The target is a TetR family transcriptional regulator from Mycobacteriaceae.

Target sequence: MSARPEPQAAGTRRSQSRPARTTKLSREAIVNAALTFLDREGWDALTINALANQLGTKGPSLYNHVDSLDDLRRTVRMRVIDDIIEMLNTVGAGRTRDDAVSVMASAYRSYAHHHPGRYSAFTRMPFGGTTPSTRLPPERPPDP

Starting antibody Fv, with heavy (H:) and light (L:) chains each numbered sequentially: VH: EVQLVESGGGLVKPGGSLKLSCAASGFTFSKYLMSWVRQTPEKRLEWVAMITKKGGGKYYPDSVKGRFTISRDNAKNTLYLQMSSLRSEDTAMYYCARDPLDIGLDYWGQGTLVTVSA VL: DIQMTQSPASQSASLGESVTITCLASQTINKWVAWYQQKPGKSPQLLIYAADQLADGVPSRFSGSGSGTKFSFKISSLQAEDFVSYYCQQDLTEVYTFGGGTKLEIK

Modelled complex:
């Protein structure tokens, strides 16, 4: 039995307290990882196995927290929708109607530019749909 | 304590159908993924189906895809395998198995024999 | 599908000896290998998961190692009940595959 290199000096930080493969998985952690995944790889690349690789675990382990790829995708889409709505409410709060529309339109465009993968989750048909025009909502909502 | 009991095997002609059942007890069935694994007369093990906790995901190897359907009834603590268009190469002992978090297939039933013969 | 090539198919050994069984994966599977024991007339039983983790109640004479594509399973001091069959299995993805098995026979 060889000593591991080191807690020899007691209090030496051995593993940084962040083991990749034993990190507790949760539905929330998986959804958060999926958002990060979308920023790098895009919506069409999202699979159970690809996300499991990012999380440092095996694909089957994710199924303990999501019931299917469709369940994951639906949950991620709803999270993106909720985040966009919260953003729009925040930027439009306390403004006149015309000003609220203007700042909300700007925030929406900024979101699409900075998070194109997440934006695809919001705008796309379920996987298997192919028509680009059916995947894009109006760029600016018609607000009175 | 954990028990898995398969039933529904038997002799069937090629092209026929069978539905296997697996009765689970001694654990909270709805909290586990479940699989069917078969063992051929040559003693080869082949995984043939997996189902997620609520049944939203069902997965199969190409050899049985389109012919076998896994399902579960969580109220009855029962796993099923509907087999159709059976072929002689489907002859095997069929096991149901439990798949817990981050561990392999940790409990297996005793199996039910399916024989496909003209 | 990920193919698991298990060797040897058969192995003879004496009580008290050590044996090693090998599985090769057709692609990298990290550490996601499990090992099973099957006694005649019984269903398989899990011994090792995640390449090197002993399942509950498994004697310490059983061990596993490896990562990537090559995995080893070792029994350090063979006892009479160990002369049965052993299988590896990958579970990197939801499409599980097994090795062809190794029958361990007493000399």
């Amino acid at each position: 039995m060889s000593a591991r290199p080191e807690p020899q000096a007691a209090g030496t930080r051995r593993s940084q307290s962040r083991p990749a493969r034993t990190t507790k998985l949760s539905r929330e952690a998986i959804v958060n990882a999926a958002l990060t995944f979308l920023d790098r790889e895009g919506w069409d690349a999202l699979t159970i196995n690809a996300l499991a690789n990012q999380l440092g675990t095996k694909g089957p382990s994710l199924y303990n927290h999501v019931d299917s790829l469709d369940d994951l995708r639906r949950t991620v889409r709803m999270r993106v929708i909720d985040d966009i709505i919260e953003m729009l409410n925040t930027v439009g709060a306390g403004r006149t109607r015309d000003d609220a529309v203007s700042v909300m339109a700007s925030a929406y465009r900024s979101y699409a530019h900075h998070h194109p993968g997440r934006y695809s989750a919001f705008t796309r048909m379920p996987f298997g749909g192919t028509t680009p025009s059916t995947r894009l909502p109006p760029e600016r909502p018609p607000d009175p | 304590e954990v028990q898995l009991v398969e039933s529904g095997g038997g002799l069937v002609k090629p092209g026929g159908s069978l539905k296997l059942s697996c009765a689970a007890s001694g654990f909270t069935f709805s909290k586990y993924l479940m699989s069917w694994v078969r063992q051929t007369p040559e003693k080869r093990l082949e995984w043939v189906a997996m189902i997620t906790k609520k049944g939203g995901g069902k997965y199969y190897p190409d050899s049985v895809k389109g012919r076998f359907t896994i399902s579960r009834d969580n109220a009855k603590n029962t796993l099923y395998l509907q087999m159709s268009s059976l072929r002689s190469e489907d002859t095997a002992m069929y096991y149901c198995a439990r798949d817990p978090l981050d561990i392999g297939l940790d409990y297996w039933g005793q199996g039910t024999l399916v024989t496909v013969s003209a | 599908d990920i193919q698991m090539t298990q060797s040897p198919a058969s192995q003879s050994a004496s009580l008290g000896e050590s044996v090693t069984i090998t599985c090769l994966a057709s692609q990298t599977i990290n550490k996601w290998v499990a090992w099973y024991q099957q006694k005649p007339g019984k269903s398989p039983q899990l011994l090792i998961y995640a390449a090197d983790q002993l399942a509950d109640g498994v004697p310490s004479r059983f061990s596993g190692s490896g990562s990537g594509t090559k995995f080893s399973f070792k029994i350090s001091s063979l006892q009479a009940e160990d002369f049965v069959s052993y299988y590896c299995q990958q579970d990197l993805t939801e499409v599980y595959t097994f090795g062809g098995g190794t029958k361990l026979e007493i000399k």

All structures and effects described here come from a prediction model, not from measurement, and real binding may differ.

## Candidate 1: L:D91L

L:Asp91, in CDR-L3, lies against target Lys58 and forms a salt bridge with it. When it becomes leucine, predicted binding suffers, and the model finds no reliable placement for the antibody. Leucine is similar in size but cannot pair with lysine's positive charge, which probably explains the loss.

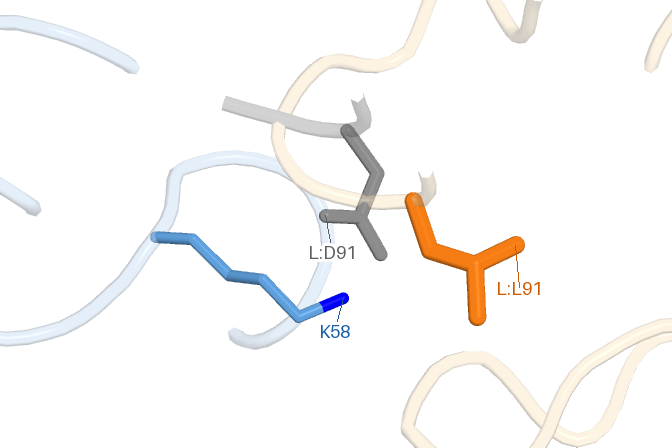
L:D91L beside target Lys58, with the old side chain in gray, the new one in orange and the target's residues in blue. Throughout, dashed lines are the polar contacts of just the one model drawn; only those that persist from model to model count as bonds in the text.

## Candidate 2: L:E94S

L:Glu94, also in CDR-L3, hydrogen-bonds to target Asn49. Introduced into the working design, L:E94S produces a loss in predicted binding. Serine only grazes target Pro60 and Tyr63, and neighboring L:Thr93 comes away from Asn49 too. The shorter side chain seems unable to keep this edge of the interface engaged.

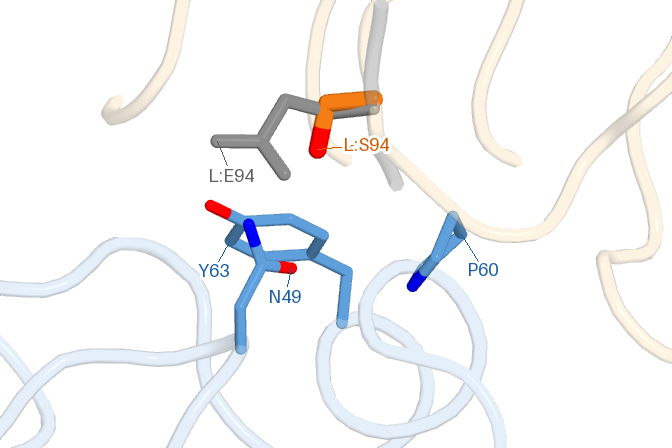
L:E94S with target Asn49, Pro60 and Tyr63.

## Candidate 3: L:Y96N

L:Tyr96 rests against target Pro60. Replacing this CDR-L3 residue with asparagine weakens modelled binding. Asparagine makes no lasting contact and the antibody repositions, although L:Glu94 gains a hydrogen bond to target Tyr63. Aromatic rings stack well on proline, and a small amide probably cannot replace that surface.

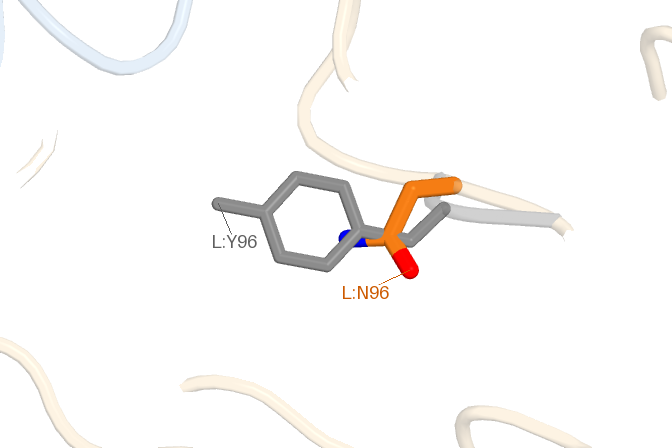
L:Y96N, with the old binder overlaid on the new pose and no target residue near enough to draw.

## Candidate 4: H:L33I

H:Leu33, in CDR-H1, sits against target Tyr63. With H:L33I in place, expected binding is about the same as for the working design, which retains leucine. Isoleucine meets the same ring, so either hydrophobic shape appears to serve. The L:Glu94 hydrogen bond to target Asn49 disappears, suggesting that this bond alone is not decisive.

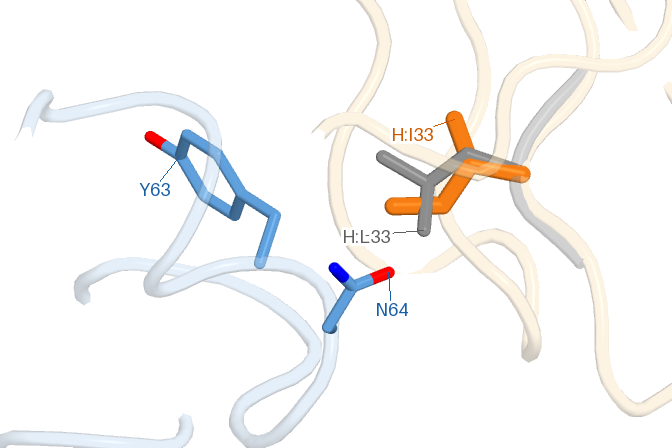
H:L33I with target Tyr63 and Asn64.

## Candidate 5: H:L33R

The same leucine against target Tyr63 now becomes arginine. Predicted binding suffers badly, and no dependable pose emerges. A long, charged side chain is likely hard to accommodate at a spot that suits the compact, nonpolar leucine and isoleucine.

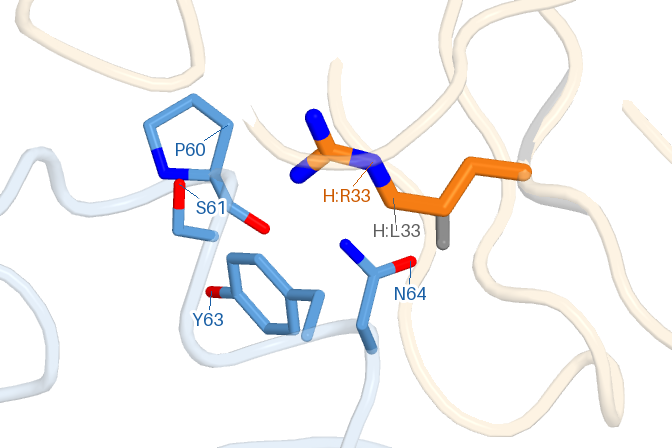
H:L33R overlaid on the earlier design's pose, with target Pro60, Ser61, Tyr63 and Asn64.

## Candidate 6: H:P100G + L:D56Y

H:Pro100, in CDR-H3, only brushes target Asn64, while L:Asp56, in CDR-L2, has no persistent contact. Together the mutations produce a gain in predicted binding, and both enter the working design. Neither new residue holds onto the target, so the contacts do not explain the gain. Glycine may free a loop that proline constrained, but its effect cannot be separated from the tyrosine's.

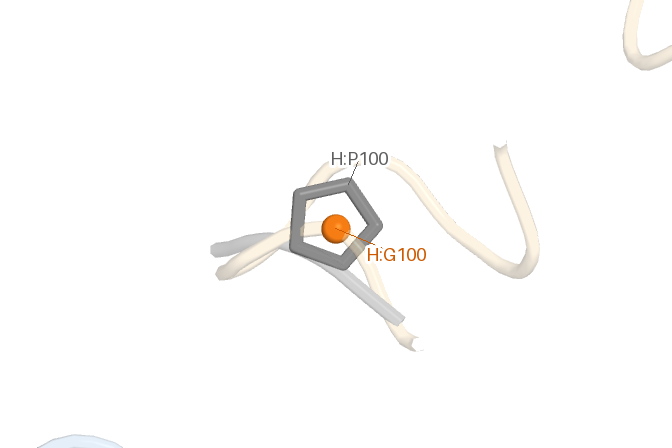
H:P100G, with no target residue near enough to draw.

## Candidate 7: H:D102N + L:D91G

In the working design, H:Asp102 of CDR-H3 hydrogen-bonds to target Ser61 and Asn64, and L:Asp91 has its salt bridge to target Lys58. Replacing both aspartates greatly weakens modelled binding. H:Asn102 keeps only the Ser61 bond, and L:Gly91 scarcely reaches target Lys58 and Pro60. The antibody moves, and the H:Gly55 backbone loses a hydrogen bond to target Asp67. Losing the salt bridge is a plausible cause, as in candidate 1, though either mutation could contribute.

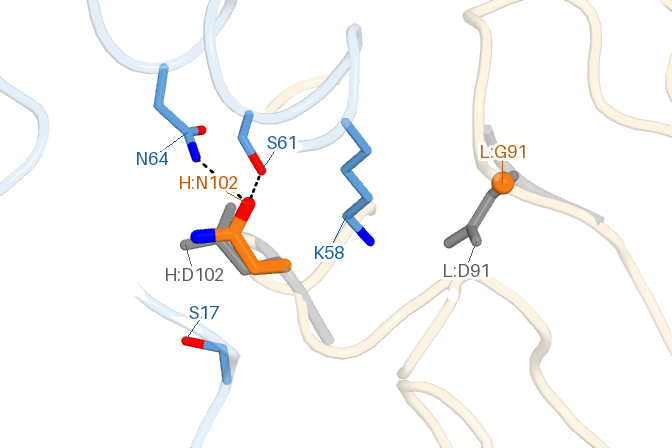
H:D102N + L:D91G with target Ser17, Lys58, Ser61 and Asn64.

## Candidate 8: L:W32F + L:E94W

L:Trp32, in CDR-L1, covers target Thr57 and Lys58. L:Glu94 bonds to target Asn49 and now also leans on Tyr63. With both mutations in place, expected binding is far weaker than for the working design.

L:Phe32 touches only Lys58, and L:Trp94 lies on target Pro60 and Tyr63 with no bond to Asn49. In the altered pose, H:Leu101 reaches Pro60 and L:Asp91 trades its packing on Lys58 for a backbone hydrogen bond. L:Leu92 loses its backbone bond to target Gly59, and L:Thr93 leaves Asn49. The pair appears to unseat CDR-L3, at a cost the new contacts do not repay.

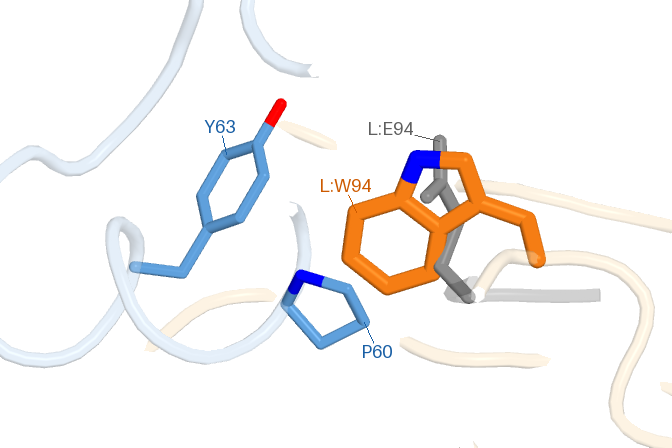
L:E94W with target Pro60 and Tyr63.

## Candidate 9: H:T52E + H:K54R

Both positions are in CDR-H2. H:Thr52 touches target Tyr63 and Asp67, hydrogen-bonding to the side chain and backbone of Asp67. H:Lys54 also lies against Asp67 and bonds to it through its own backbone. With the two mutations, predicted binding suffers.

H:Arg54 gains a salt bridge to Asp67, but H:Glu52 turns to target Tyr63 and Ser68. As the antibody shifts, H:Lys53 gives up target Asn64 and Asp67 for Tyr63, and the H:Leu101 backbone finds target Lys58. The original hydrogen-bond network seems worth more than the new charge pair. Glutamate may be repelled by Asp67, but neither mutation is tested alone.

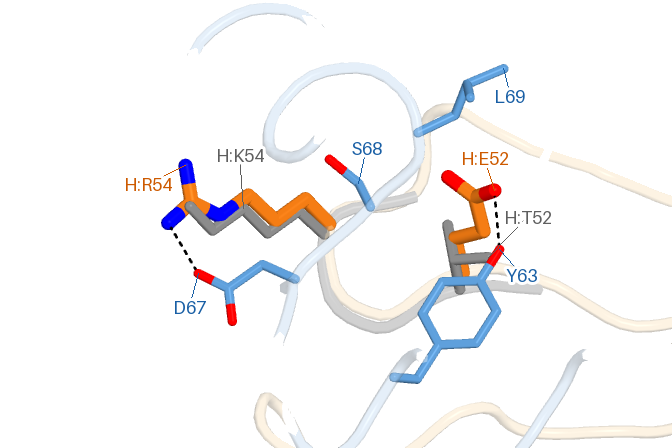
H:T52E + H:K54R with target Tyr63, Asp67, Ser68 and Leu69.

## Candidate 10: H:Y59F

H:Tyr59, in CDR-H2, both lies against target Tyr63 and hydrogen-bonds to it. Introduced into the working design, H:Y59F produces a gain in computed binding and is carried forward. Phenylalanine keeps the ring contact without the hydrogen bond, and the pose adjusts. The ring is apparently what matters, and removing the hydroxyl may let it settle more comfortably.

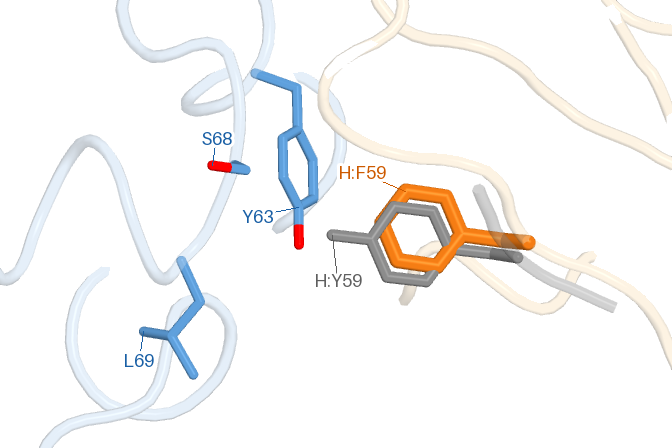
H:Y59F with target Tyr63, Ser68 and Leu69.

## Candidate 11: H:L101G

H:Leu101, in CDR-H3, by now makes only glancing contact with target Asn64. Changing it to glycine strengthens predicted binding, and the mutation joins the working design. The antibody resettles, with the H:Gly101 backbone hydrogen-bonding to target Lys58 and the H:Gly100 backbone to Asn64, while H:Asp102 lets go of Asn64. Removing a little-used side chain probably lets the main chain approach these polar partners.

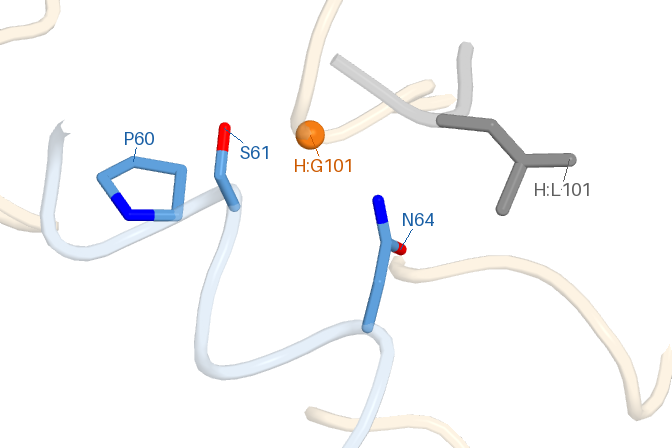
H:L101G with target Pro60, Ser61 and Asn64.

## Candidate 12: H:G100Q + H:G101Y

These two glycines make the backbone bonds to target Asn64 and Lys58, respectively. With glutamine and tyrosine in their place, expected binding is weaker than for the working design. H:Tyr101 rests on Asn64, but H:Gln100 finds no stable partner. The pose changes and both bonds vanish, along with one from the H:Asp102 backbone to Lys58. This fits a loop that needs to be slim or flexible, without showing which position matters more.

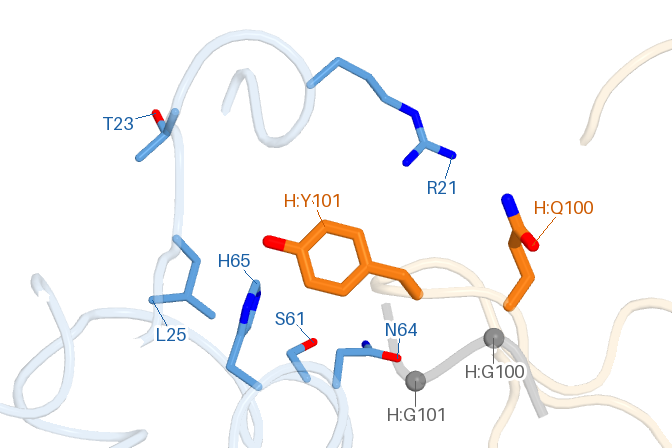
H:G100Q + H:G101Y with target Arg21, Thr23, Leu25, Ser61, Asn64 and His65.

## Candidate 13: H:D102G

H:Asp102 hydrogen-bonds to target Ser61 and, through its backbone, to Lys58. When it too becomes glycine, modelled binding suffers. The backbone bond to Lys58 survives, but the residue's bond to Ser61 is gone, and in the shifted pose the H:Gly101 backbone switches from Lys58 to Ser61. Unlike the leucine formerly beside it, this aspartate seems to provide a useful polar anchor.

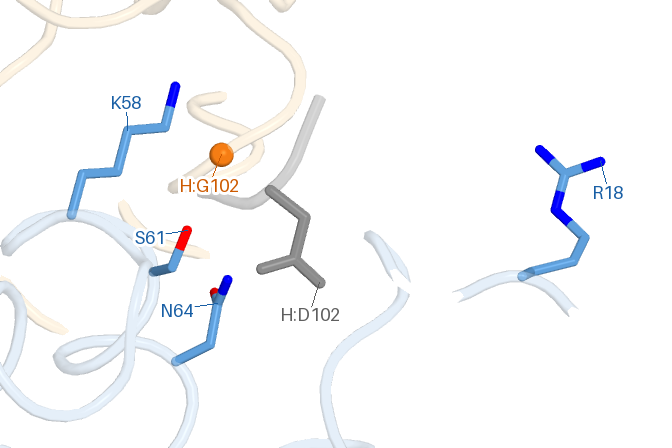
H:D102G with target Arg18, Lys58, Ser61 and Asn64.

## Candidate 14: H:D106L

H:Asp106, near the end of CDR-H3, has no consistent contact with the target. H:D106L produces no net change in predicted binding and is not adopted. The pose moves, but leucine finds no regular partner either, which may be why removing the charge matters little.

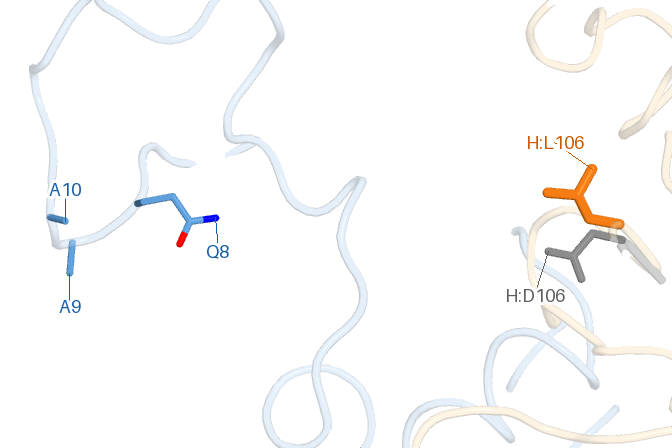
H:D106L with target Gln8, Ala9 and Ala10.

## Candidate 15: H:G26S

H:Gly26, in CDR-H1, does not engage the target in any sustained way. Serine here leaves computed binding essentially as it is, and glycine stays. Despite a change in pose, the added hydroxyl appears to have nothing on the target to bond with.

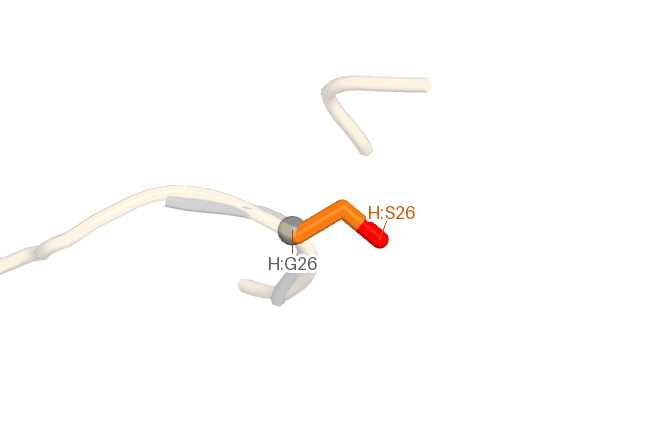
H:G26S, with no target residue near enough to draw.

## Candidate 16: L:W32F

L:Trp32, lying against target Thr57 and Lys58, is now mutated alone. With L:W32F in place, expected binding is about the same as for the working design, which keeps tryptophan. The pose shifts, but phenylalanine covers both residues, so the smaller ring seems sufficient. This points to L:E94W, or the combination, as the problem in candidate 8, though the heavy chain has since changed.

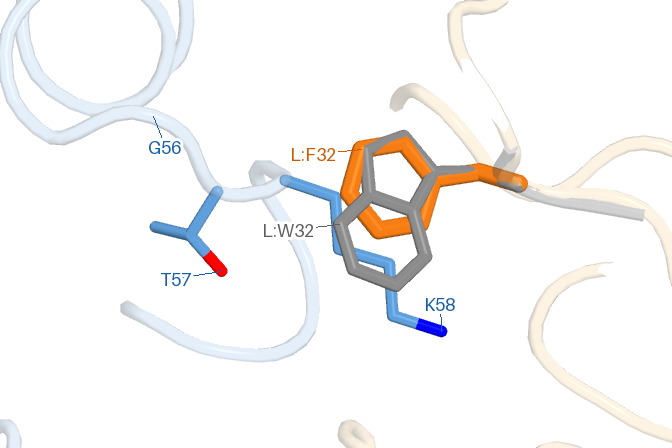
L:W32F with target Gly56, Thr57 and Lys58.

## Candidate 17: H:F27L

H:Phe27, in CDR-H1, makes no stable contact with the target. When it becomes leucine, predicted binding is about unchanged, and the mutation is left out. The antibody repositions, but leucine is no more engaged, consistent with a position outside the binding surface.

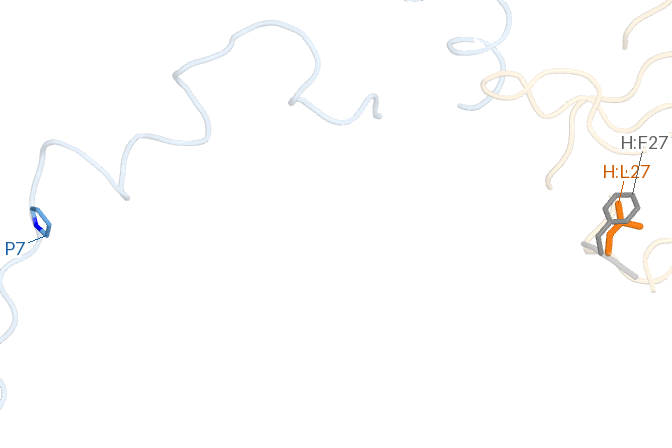
H:F27L with target Pro7.

## The resulting design and the target's preferences

The best design overall is candidate 11, which carries H:Y59F + H:P100G + H:L101G + L:D56Y. It is predicted to bind far better than the starting antibody, and its interface is modelled with confidence.

Final sequence: VH: EVQLVESGGGLVKPGGSLKLSCAASGFTFSKYLMSWVRQTPEKRLEWVAMITKKGGGKFYPDSVKGRFTISRDNAKNTLYLQMSSLRSEDTAMYYCARDGGDIGLDYWGQGTLVTVSA VL: DIQMTQSPASQSASLGESVTITCLASQTINKWVAWYQQKPGKSPQLLIYAADQLAYGVPSRFSGSGSGTKFSFKISSLQAEDFVSYYCQQDLTEVYTFGGGTKLEIK

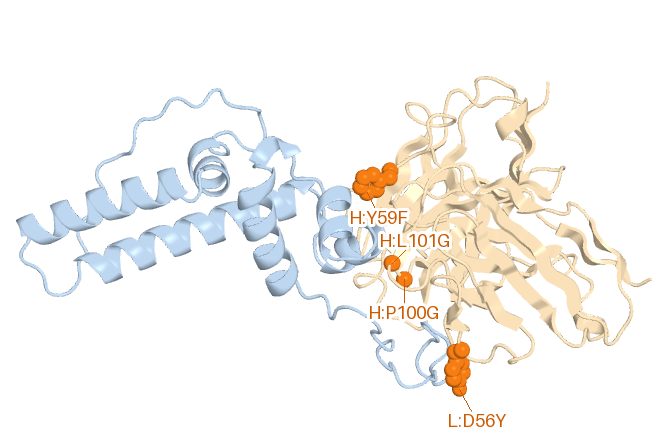
The final complex, with the target in pale blue, the binder in pale orange and the side chains that differ from the start as orange spheres.

The predictions favor a binder that grips the target from Thr57 to Asp67, with an outer contact at Asn49. Around target Lys58, they favor an acidic partner at L:91 and an aromatic ring at L:32, either tryptophan or phenylalanine. The rest of CDR-L3 is best preserved, with the L:Leu92 backbone on target Gly59, L:Thr93 and L:Glu94 at Asn49, and the L:Tyr96 ring on Pro60.

Target Tyr63 is best served by nonpolar neighbors: leucine or isoleucine at H:33, and phenylalanine over tyrosine at H:59. Target Asp67 is held by H:Thr52 and the backbone from H:Lys53 to H:Gly57. In CDR-H3, the model prefers glycines at H:100 and H:101, whose backbones reach target Asn64 and Lys58, followed by an aspartate at H:102 for Ser61. L:Tyr56 is retained, but its own value is unknown.

The predictions argue against removing the charge at L:91, putting arginine at H:33, shrinking L:94, L:96 or H:102, and adding bulk to the glycine pair. They also disfavor trading established hydrogen bonds for a new salt bridge or more aromatic packing, as in candidates 9 and 8. The mutations tried at H:26, H:27 and H:106, which lack lasting target contacts, offer no predicted benefit.